# A nanobody against Helicobacter Cas2, swap by swap

This site on the CRISPR-associated endoribonuclease Cas2, from an unclassified Helicobacter, posed a mixed chemical problem. Its strands presented hydrophobic side chains and backbone groups available for hydrogen bonding, while arginines, lysines and glutamates lay among and around them. A binder had to cover the greasy surface without leaving buried polar groups unpaired. All structures and binding outcomes here were predicted by computation, and none was measured.

Target sequence: MRILVMFDLPTNTKAERKKAARFRKELQNLGFFMIQYSVYVRVVRGNERQQSVANKVKAHLPPKGSVRMLTITEKQYENMDILIGEPKSKSEKITGEQLLFEF

Starting nanobody (VHH): EVQLVESGGGVVQPGGSLRLSCAASGFTFSDGQAYWYRQAAGIERELIASIDSDGDTDYADSVKGRFTISRDNSENTMYLQMNSLRAEDTGLYYCVKVRMIDPYTGNGEEVWGQGTLVTVSS

In silico complex, binder last:
């Protein structure tokens, strides 16, 4: 399974930008990485790990803005179409239909 | 050049053991998650083991208690110790590592190995 976290946070002031940067750092500390701007993902194996990570994300939420979280299967993630833009992985450059596993 | 190279696959009898290695080159193994997939002929790829940057591990029920994922950051390598192998464990084993491209944003990518074949037959 994979947990996706998507957000839109206010960044008009220095304090808001600092809080947004802090949330991105907390997601990294929880094992997430960014696949596109404000969209973060990590692998979880099993329901217990998913619930633990989800609870930790909820414990570190920014005070304002929008944050959405979704859990998907490995198959759903592997079937993600990259319709425009550069592949995120060297494996994505080798095969057009299965960009998540080519090097 | 950024790549992962698996090794340690081979032919083994049921009940035997193998240790797979996954060596990184062109980047360090220290940050982000690492995991193993396996794929048997005609079957969808299965995520069988994962290790996070804290060293916390998770396993598929089909391998729990038999397989152990580990890493050695000083050797830039991840391992999969496979014990009590069964015919059902036959397949192509891939290692995957999340590489952090930009630590300020968390921008990253998944680096995949080419796979190493494990055959369990009597």
């Amino acid at each position: 399974m994979r947990i996706l976290v998507m957000f839109d946070l206010p960044t008009n002031t220095k304090a808001e930008r600092k809080k947004a940067a802090r949330f991105r750092k907390e997601l990294q500390n929880l094992g997430f990485f960014m696949i596109q701007y404000s969209v973060y993902v990590r692998v979880v194996r099993g329901n217990e790990r998913q619930q633990s990570v989800a609870n930790k994300v909820k414990a570190h939420l920014p005070p304002k803005g929008s944050v959405r979280m979704l859990t998907i299967t490995e198959k759903q993630y592997e079937n993600m179409d990259i319709l425009i833009g550069e592949p995120k992985s060297k494996s994505e450059k080798i095969t057009g239909e299965q960009l998540l596993f080519e090097f | 050049e950024v790549q992962l190279v698996e090794s340690g696959g081979g032919v083994v009898q049921p009940g035997g053991s193998l240790r797979l290695s996954c060596a990184a080159s062109g980047f360090t193994f220290s940050d982000g998650q690492a995991y193993w997939y396996r794929q048997a002929a005609g079957i969808e790829r299965e995520l069988i083991a994962s290790i996070d940057s804290d060293g916390d591990t998770d396993y598929a029920d089909s391998v729990k208690g038999r397989f152990t994922i580990s890493r050695d950051n000083s050797e830039n390598t991840m391992y999969l110790q496979m014990n009590s192998l069964r015919a059902e464990d036959t397949g192509l084993y891939y290692c995957v590592k999340v590489r952090m491209i930009d630590p300020y944003t968390g921008n990253g990518e998944e680096v995949w190995g080419q796979g190493t074949l494990v055959t369990v037959s009597s």

Residues were numbered sequentially along each chain, without an antibody numbering scheme. Each trial was made on the current lead, the best design up to that point, and compared with it.

## CDR3 and the strand around target M34

Trial 1, Y59E+E110I, gave a far poorer predicted binder than the starting design. In CDR3, E110 had formed a salt bridge with target R2 and rested against target F33, while Y59 in CDR2 only grazed target R45. The variant could not be placed reliably. Isoleucine cannot pair with arginine, which suggested a cause, but the two swaps were not separated.

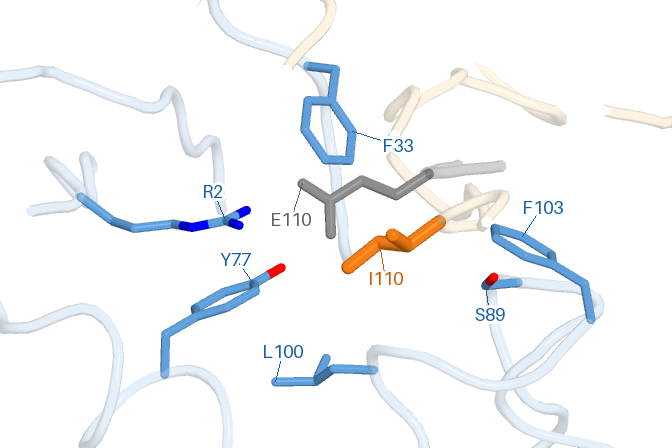
Binder E110I laid onto the earlier pose near target R2, F33 and Y77, with the old side chain gray, the new one orange and target residues blue. Each close-up shows one of several predicted models, with close polar atoms joined by dashes; the text counts only contacts that most of the models share.

In trial 2, G108W underperformed in silico. This CDR3 glycine had made a backbone-to-backbone hydrogen bond with target M34, and with tryptophan no dependable pose emerged. Glycine lets two main chains approach closely, so a side chain here probably obstructed that pairing.

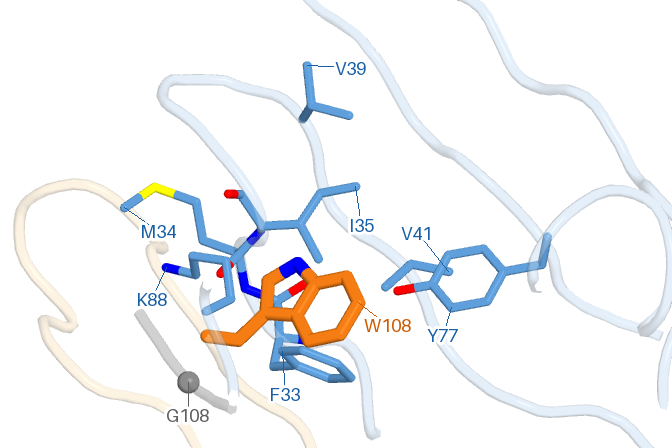
Binder G108W laid onto the earlier pose beside target F33, M34 and I35.

With N107I+V111I in trial 3, the modelled interface deteriorated. Binder N107 had lain against target M34 and hydrogen-bonded to target K88, whereas V111, also in CDR3, had no consistent target contact. The variant's placement was uncertain. Isoleucine's branching next to the backbone may have suited position 107 poorly, though an indirect effect of V111I was also possible.

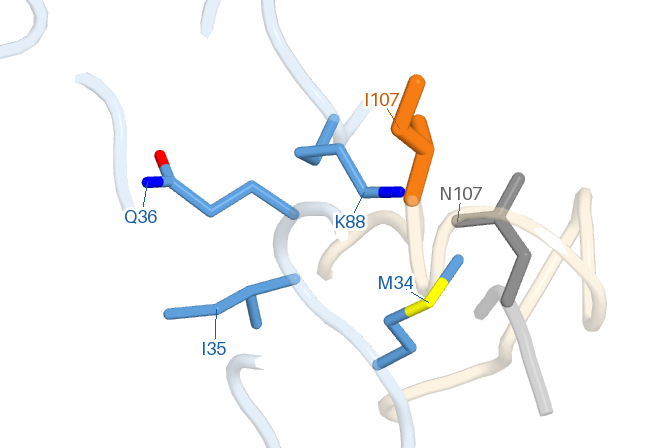
Binder N107I overlaid on the earlier pose near target M34, I35 and K88.

Trial 4 combined T105F+G108F and underperformed by a wide margin in silico. In CDR3, T105 had sat against target M34 and used its backbone to hydrogen-bond with target Y40, close to the pairing made by binder G108. No trustworthy complex was obtained. Either ring could have crowded this closely fitted stretch.

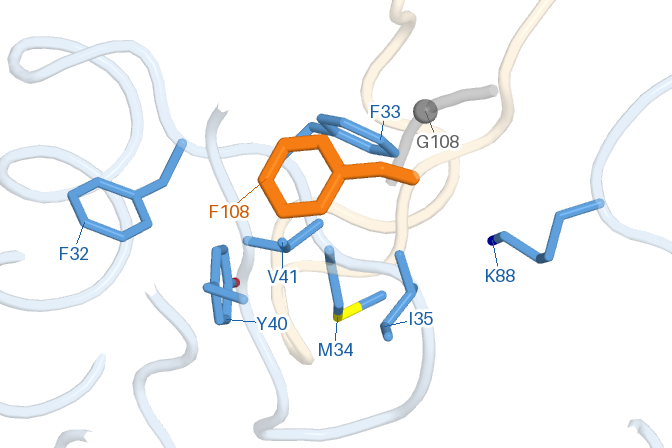
Binder G108F laid onto the earlier pose among target F33, M34 and Y40.

T105N alone, in trial 5, made a much poorer predicted binder. Threonine's contacts with target M34 and Y40 gave way to an unresolved pose. Asparagine is similar in size but lacks threonine's methyl group and beta branch, so the position seemed to depend on shape and some nonpolar surface. The starting design remained the current lead.

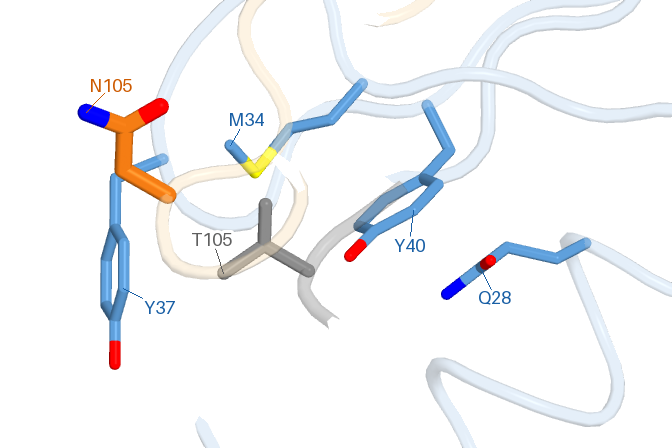
Binder T105N overlaid on the earlier pose near target Q28, M34 and Y40.

Trial 6, Y104D+N107Y, outperformed the starting design in silico and became the current lead. Binder Y107 gave up asparagine's hydrogen bond to target K88 but lay against both target M34 and I35. Position 104, also in CDR3, only brushed target Q28 before and after, and binder P103 lost its backbone hydrogen bond to that residue. Better cover of the hydrophobic strand was a plausible reason for the gain, although an added negative charge near a basic surface might also have helped.

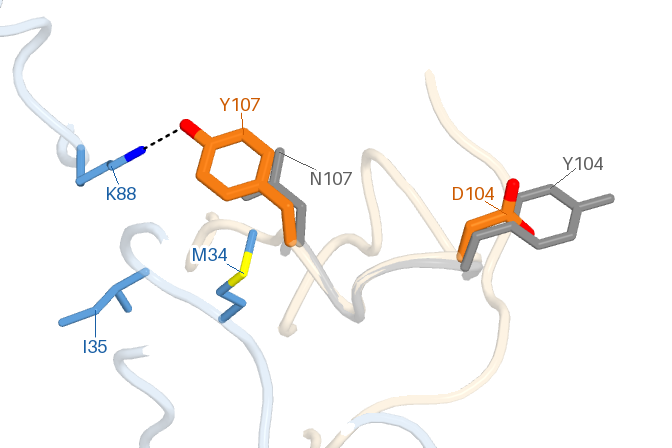
Binder Y104D+N107Y with target M34, I35 and K88.

In trial 7, G108F caused the modelled interface to deteriorate sharply. Glycine had still been bonded to the backbone of target M34, and the variant found no convincing pose. Phenylalanine at 108 was thus damaging by itself, probably because it lacked room, despite the hydrophobic neighbours.

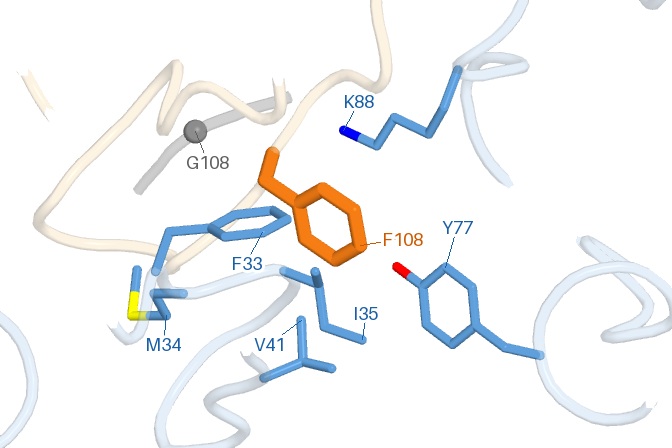
Binder G108F laid onto the earlier pose beside target F33, M34 and I35.

## CDR2 at target R45 and R49, and the CDR3 backbone

Trial 8 paired D58Y+G108D, and the result was a far poorer predicted binder. In CDR2, D58 had leaned on target R45 and R49, forming a salt bridge with the latter. Tyrosine removed that charge, while aspartate added a side chain where glycine had met the backbone of target M34. Either could have been responsible, and the modelled pose was too uncertain to tell.

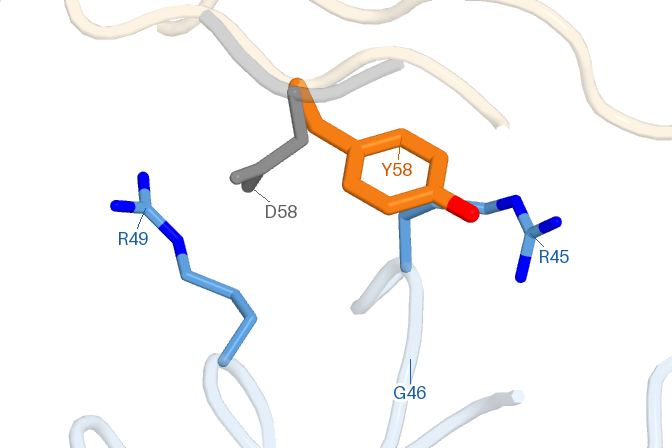
Binder D58Y overlaid on the earlier pose near target R45, G46 and R49.

G106F, in trial 9, underperformed heavily in silico. Like the CDR3 glycine it replaced, F106 made a main-chain hydrogen bond with target M34, and its ring added contacts with target R24, K25 and Q28. The nanobody also shifted. Accommodating a ring against this polar helix may have displaced the rest of the interface, costing more than the extra contact was worth.

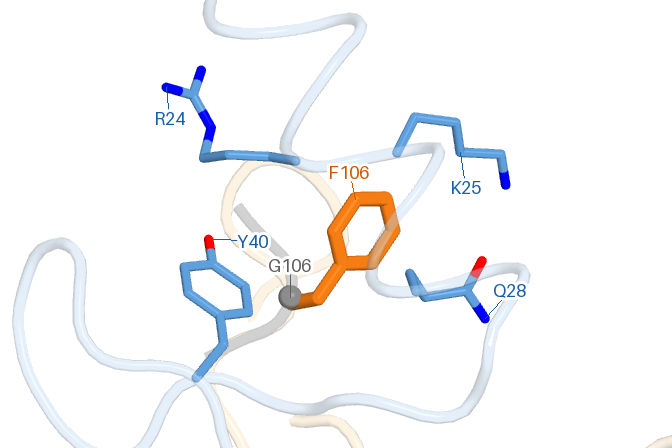
Binder G106F with target R24, K25, Q28 and Y40.

Under D58Q+T105F in trial 10, the modelled interface deteriorated severely. Neutral glutamine could not preserve the salt bridge from binder D58 to target R49. Phenylalanine replaced a threonine that, in the current lead, touched target M34 and made backbone hydrogen bonds to target Q28 and Y40. With no reliable pose, lost charge and added bulk both remained candidate causes.

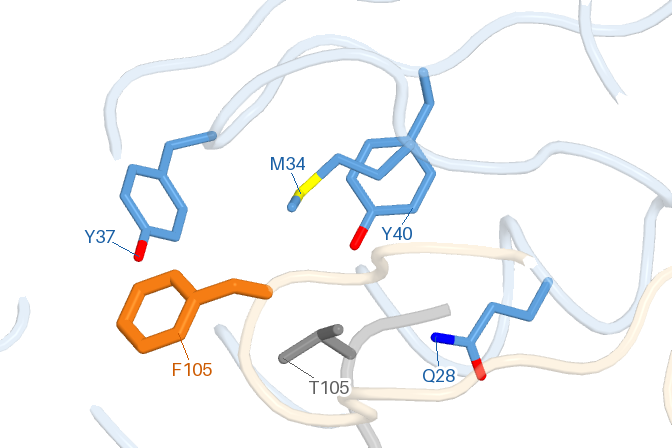
Binder T105F with target Q28, M34, Y37 and Y40.

Trial 11, D56Y, performed about level with the current lead in silico and was not kept. This CDR2 aspartate had only skimmed target R49, whereas tyrosine settled against it. The pose moved, however, and binder D58 lost both its packing and its salt bridge with that arginine. One interaction appeared to have been traded for another.

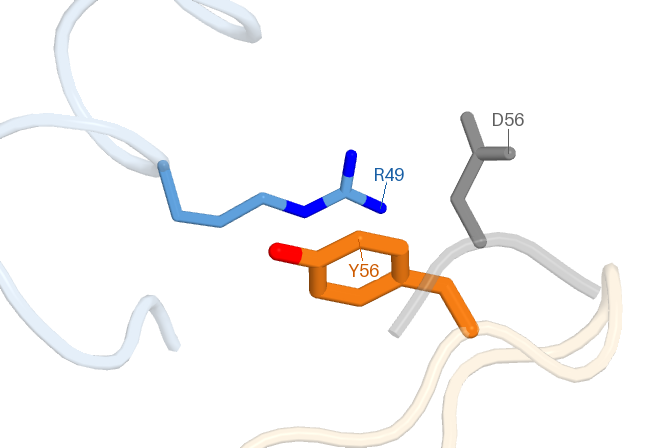
Binder D56Y beside target R49.

In trial 12, S50T produced a far better predicted binder, which became the current lead. Serine at this CDR2 position had no persistent target contact, and threonine only lightly touched target V43 and R45. Elsewhere, binder D56 gained a salt bridge with target R49 and binder P103 regained its backbone hydrogen bond to target Q28, while binder Y107 lost contact with target I35. The direct contacts hardly explained so large a gain. The added methyl group may have filled a small gap or steadied CDR2.

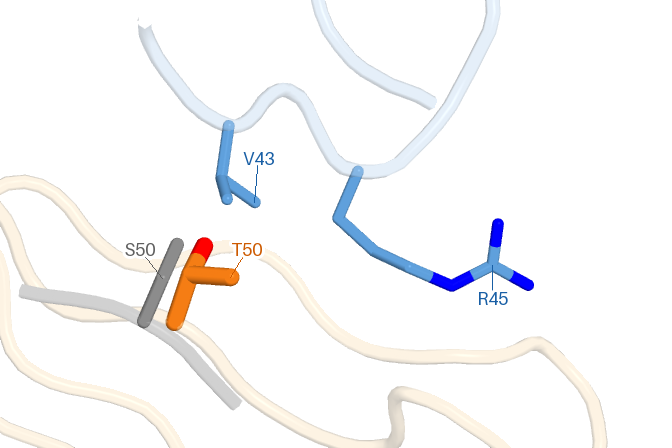
Binder S50T beside target V43 and R45.

## CDR3 across target R2, F33 and M34

Trial 13, T50S+E110Q, greatly underperformed the current lead in silico. Binder E110 had held its salt bridge to target R2, its contact with target F33 and a backbone hydrogen bond to target S89. The variant had no well-defined pose. Glutamine keeps glutamate's shape without its charge, but this was no clean test of the charge, since reverting position 50 could alone have accounted for the drop.

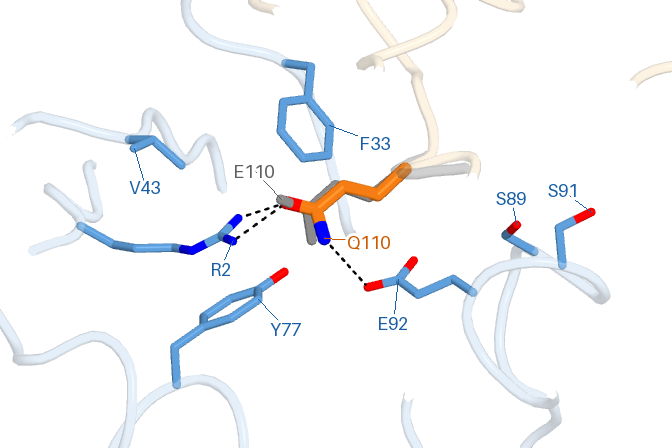
Binder E110Q with target R2, F33, Y77 and S89.

With E109L+E110A in trial 14, the modelled interface deteriorated steeply. In CDR3, E109 had touched target S89 and hydrogen-bonded to its backbone. Leucine's side chain could not make that bond, and alanine could not replace the salt bridge from binder E110 to target R2. The complex could not be modelled with confidence, perhaps because neighbouring polar anchors were removed together.

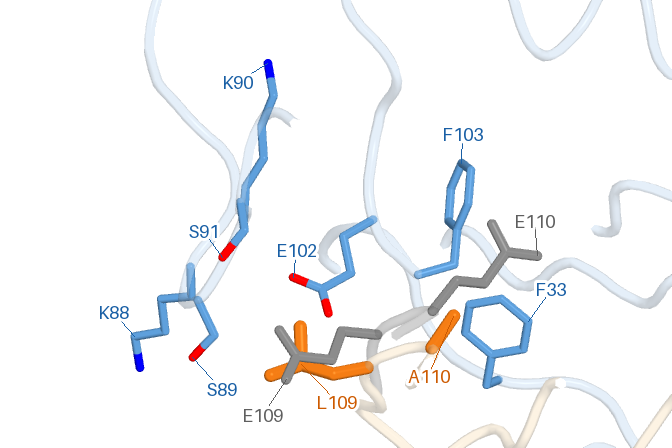
Binder E109L+E110A with target F33, K88, S89 and K90.

Y59H+G108E, in trial 15, was a much poorer predicted binder. Binder Y59 had made only glancing contact with target R45, whereas G108 had paired with the backbone of target M34. No clear pose emerged. The earlier single swaps at 108 made glutamate the likelier cause, without clearing histidine.

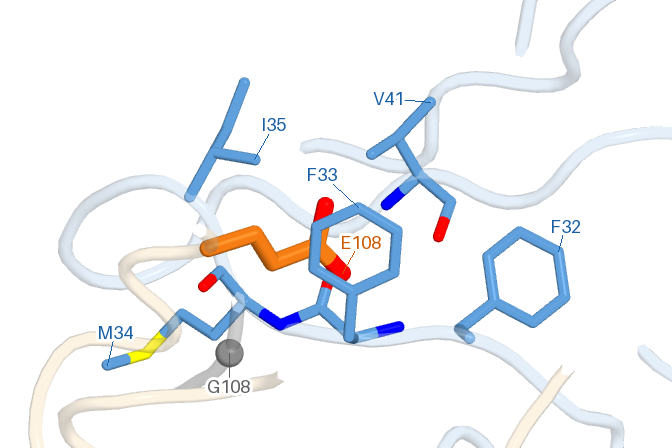
Binder G108E laid onto the earlier pose among target F33, M34 and I35.

Trial 16 introduced G108L alone and underperformed badly in silico. The arrangement in which glycine bonded to target M34 gave way to an uncertain placement. An aliphatic side chain had now fared poorly alongside aromatic and acidic ones, which pointed to a need for glycine's small size or backbone freedom.

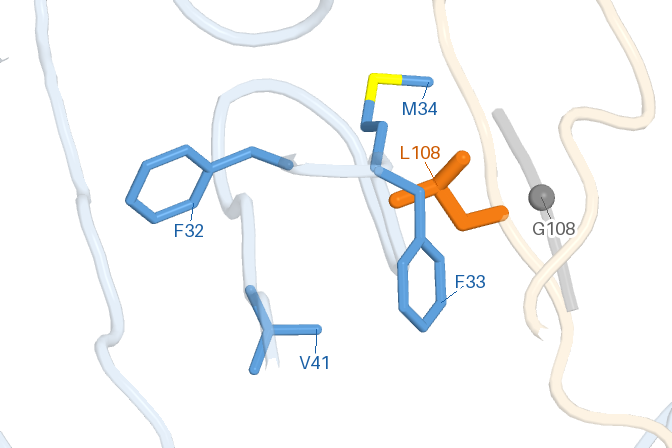
Binder G108L overlaid on the earlier pose near target F33, M34 and V41.

In trial 17, Y59D+E110Y yielded a far poorer predicted binder. Binder Y110 lay against target R2, F33 and Y77, but offered the arginine a hydrogen bond in place of a salt bridge and lost the backbone bond to target S89. Binder D59 made a backbone hydrogen bond with target R45, which tyrosine had merely grazed.

Other contacts rearranged. Binder Q33, Y35 and D52 gained interactions with target R42, R2 and R49, respectively, while binder L47, D56 and P103 lost their bonds to target R45, R49 and Q28. Aromatic contact seemed a poor substitute for charge pairing at 110, though Y59D may have shared the blame.

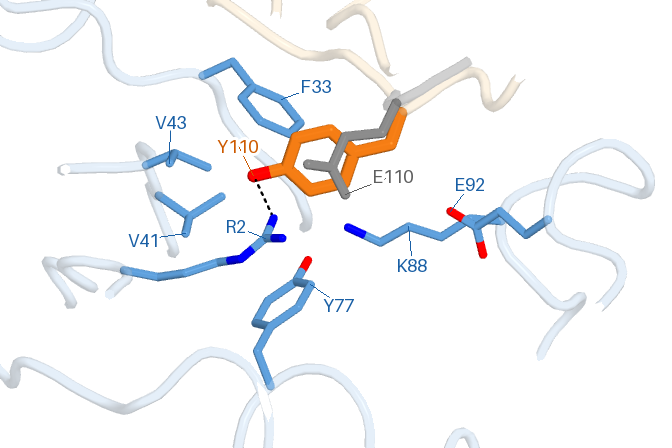
Binder E110Y with target R2, F33, V43 and Y77.

With M100I+Y107L in trial 18, the modelled interface improved, and both CDR3 swaps were kept. Binder M100 had rested on target F33, which isoleucine scarcely reached, while L107 preserved tyrosine's contact with target M34. These contacts did not explain the gain, and neither swap was tested alone. Leucine's contact did suggest that covering the methionine required no aromatic ring.

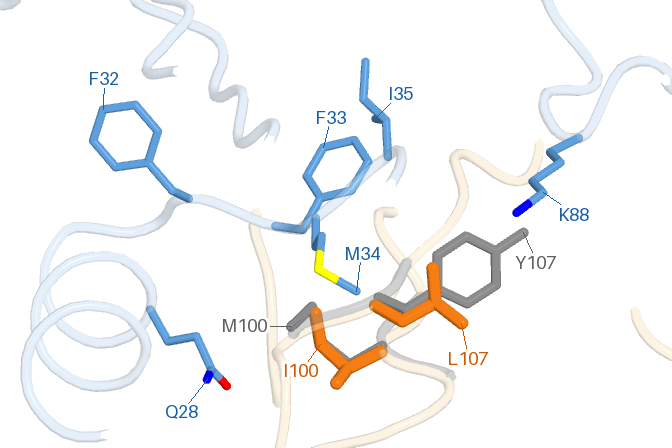
Binder M100I+Y107L with target Q28, F33, M34 and I35.

## The whole interface

The design from trial 18 ranked highest in the series and was a far better predicted binder than the start. It differed from the start by S50T+M100I+Y104D+N107L, and its interface was modelled with confidence.

Final nanobody: EVQLVESGGGVVQPGGSLRLSCAASGFTFSDGQAYWYRQAAGIERELIATIDSDGDTDYADSVKGRFTISRDNSENTMYLQMNSLRAEDTGLYYCVKVRIIDPDTGLGEEVWGQGTLVTVSS

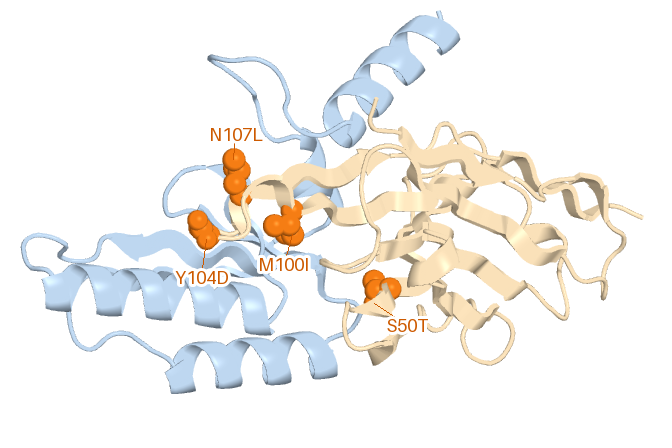
The final complex, with the target pale blue, the binder pale orange and side chains that differ from the start as orange spheres.

The predictions favored a CDR3 fitted closely to the target strand, with binder G106 and G108 hydrogen-bonded to the backbone of target M34. Threonine at 105 and a hydrophobic residue at 107 covered that methionine, and binder V98 met target F33. Leucine and tyrosine at 107 each appeared in an improved pair of swaps, whereas isoleucine appeared in a poorer one. In CDR2, threonine was strongly preferred to serine at 50, despite little direct contact.

Around this centre, the favored design matched the target's charges. Binder E110 paired with target R2, binder D52 with target R42, and binder D56 and D58 with target R49. The case for keeping acids at 58 and 110 rested on combined swaps, while 56 tolerated tyrosine. Several unvaried positions completed the surface: Q33 and Y35 in CDR1 met target V43, and framework residues Y37, E44, R45, L47 and W112 engaged target E74, K75, E78, R45 and K90, respectively.

The predictions argued against replacing either glycine, exchanging T105 for asparagine or phenylalanine, or giving up salt bridges for bulk. They favored close backbone pairing, modest hydrophobic cover over the strand, and acidic side chains facing the target's arginines.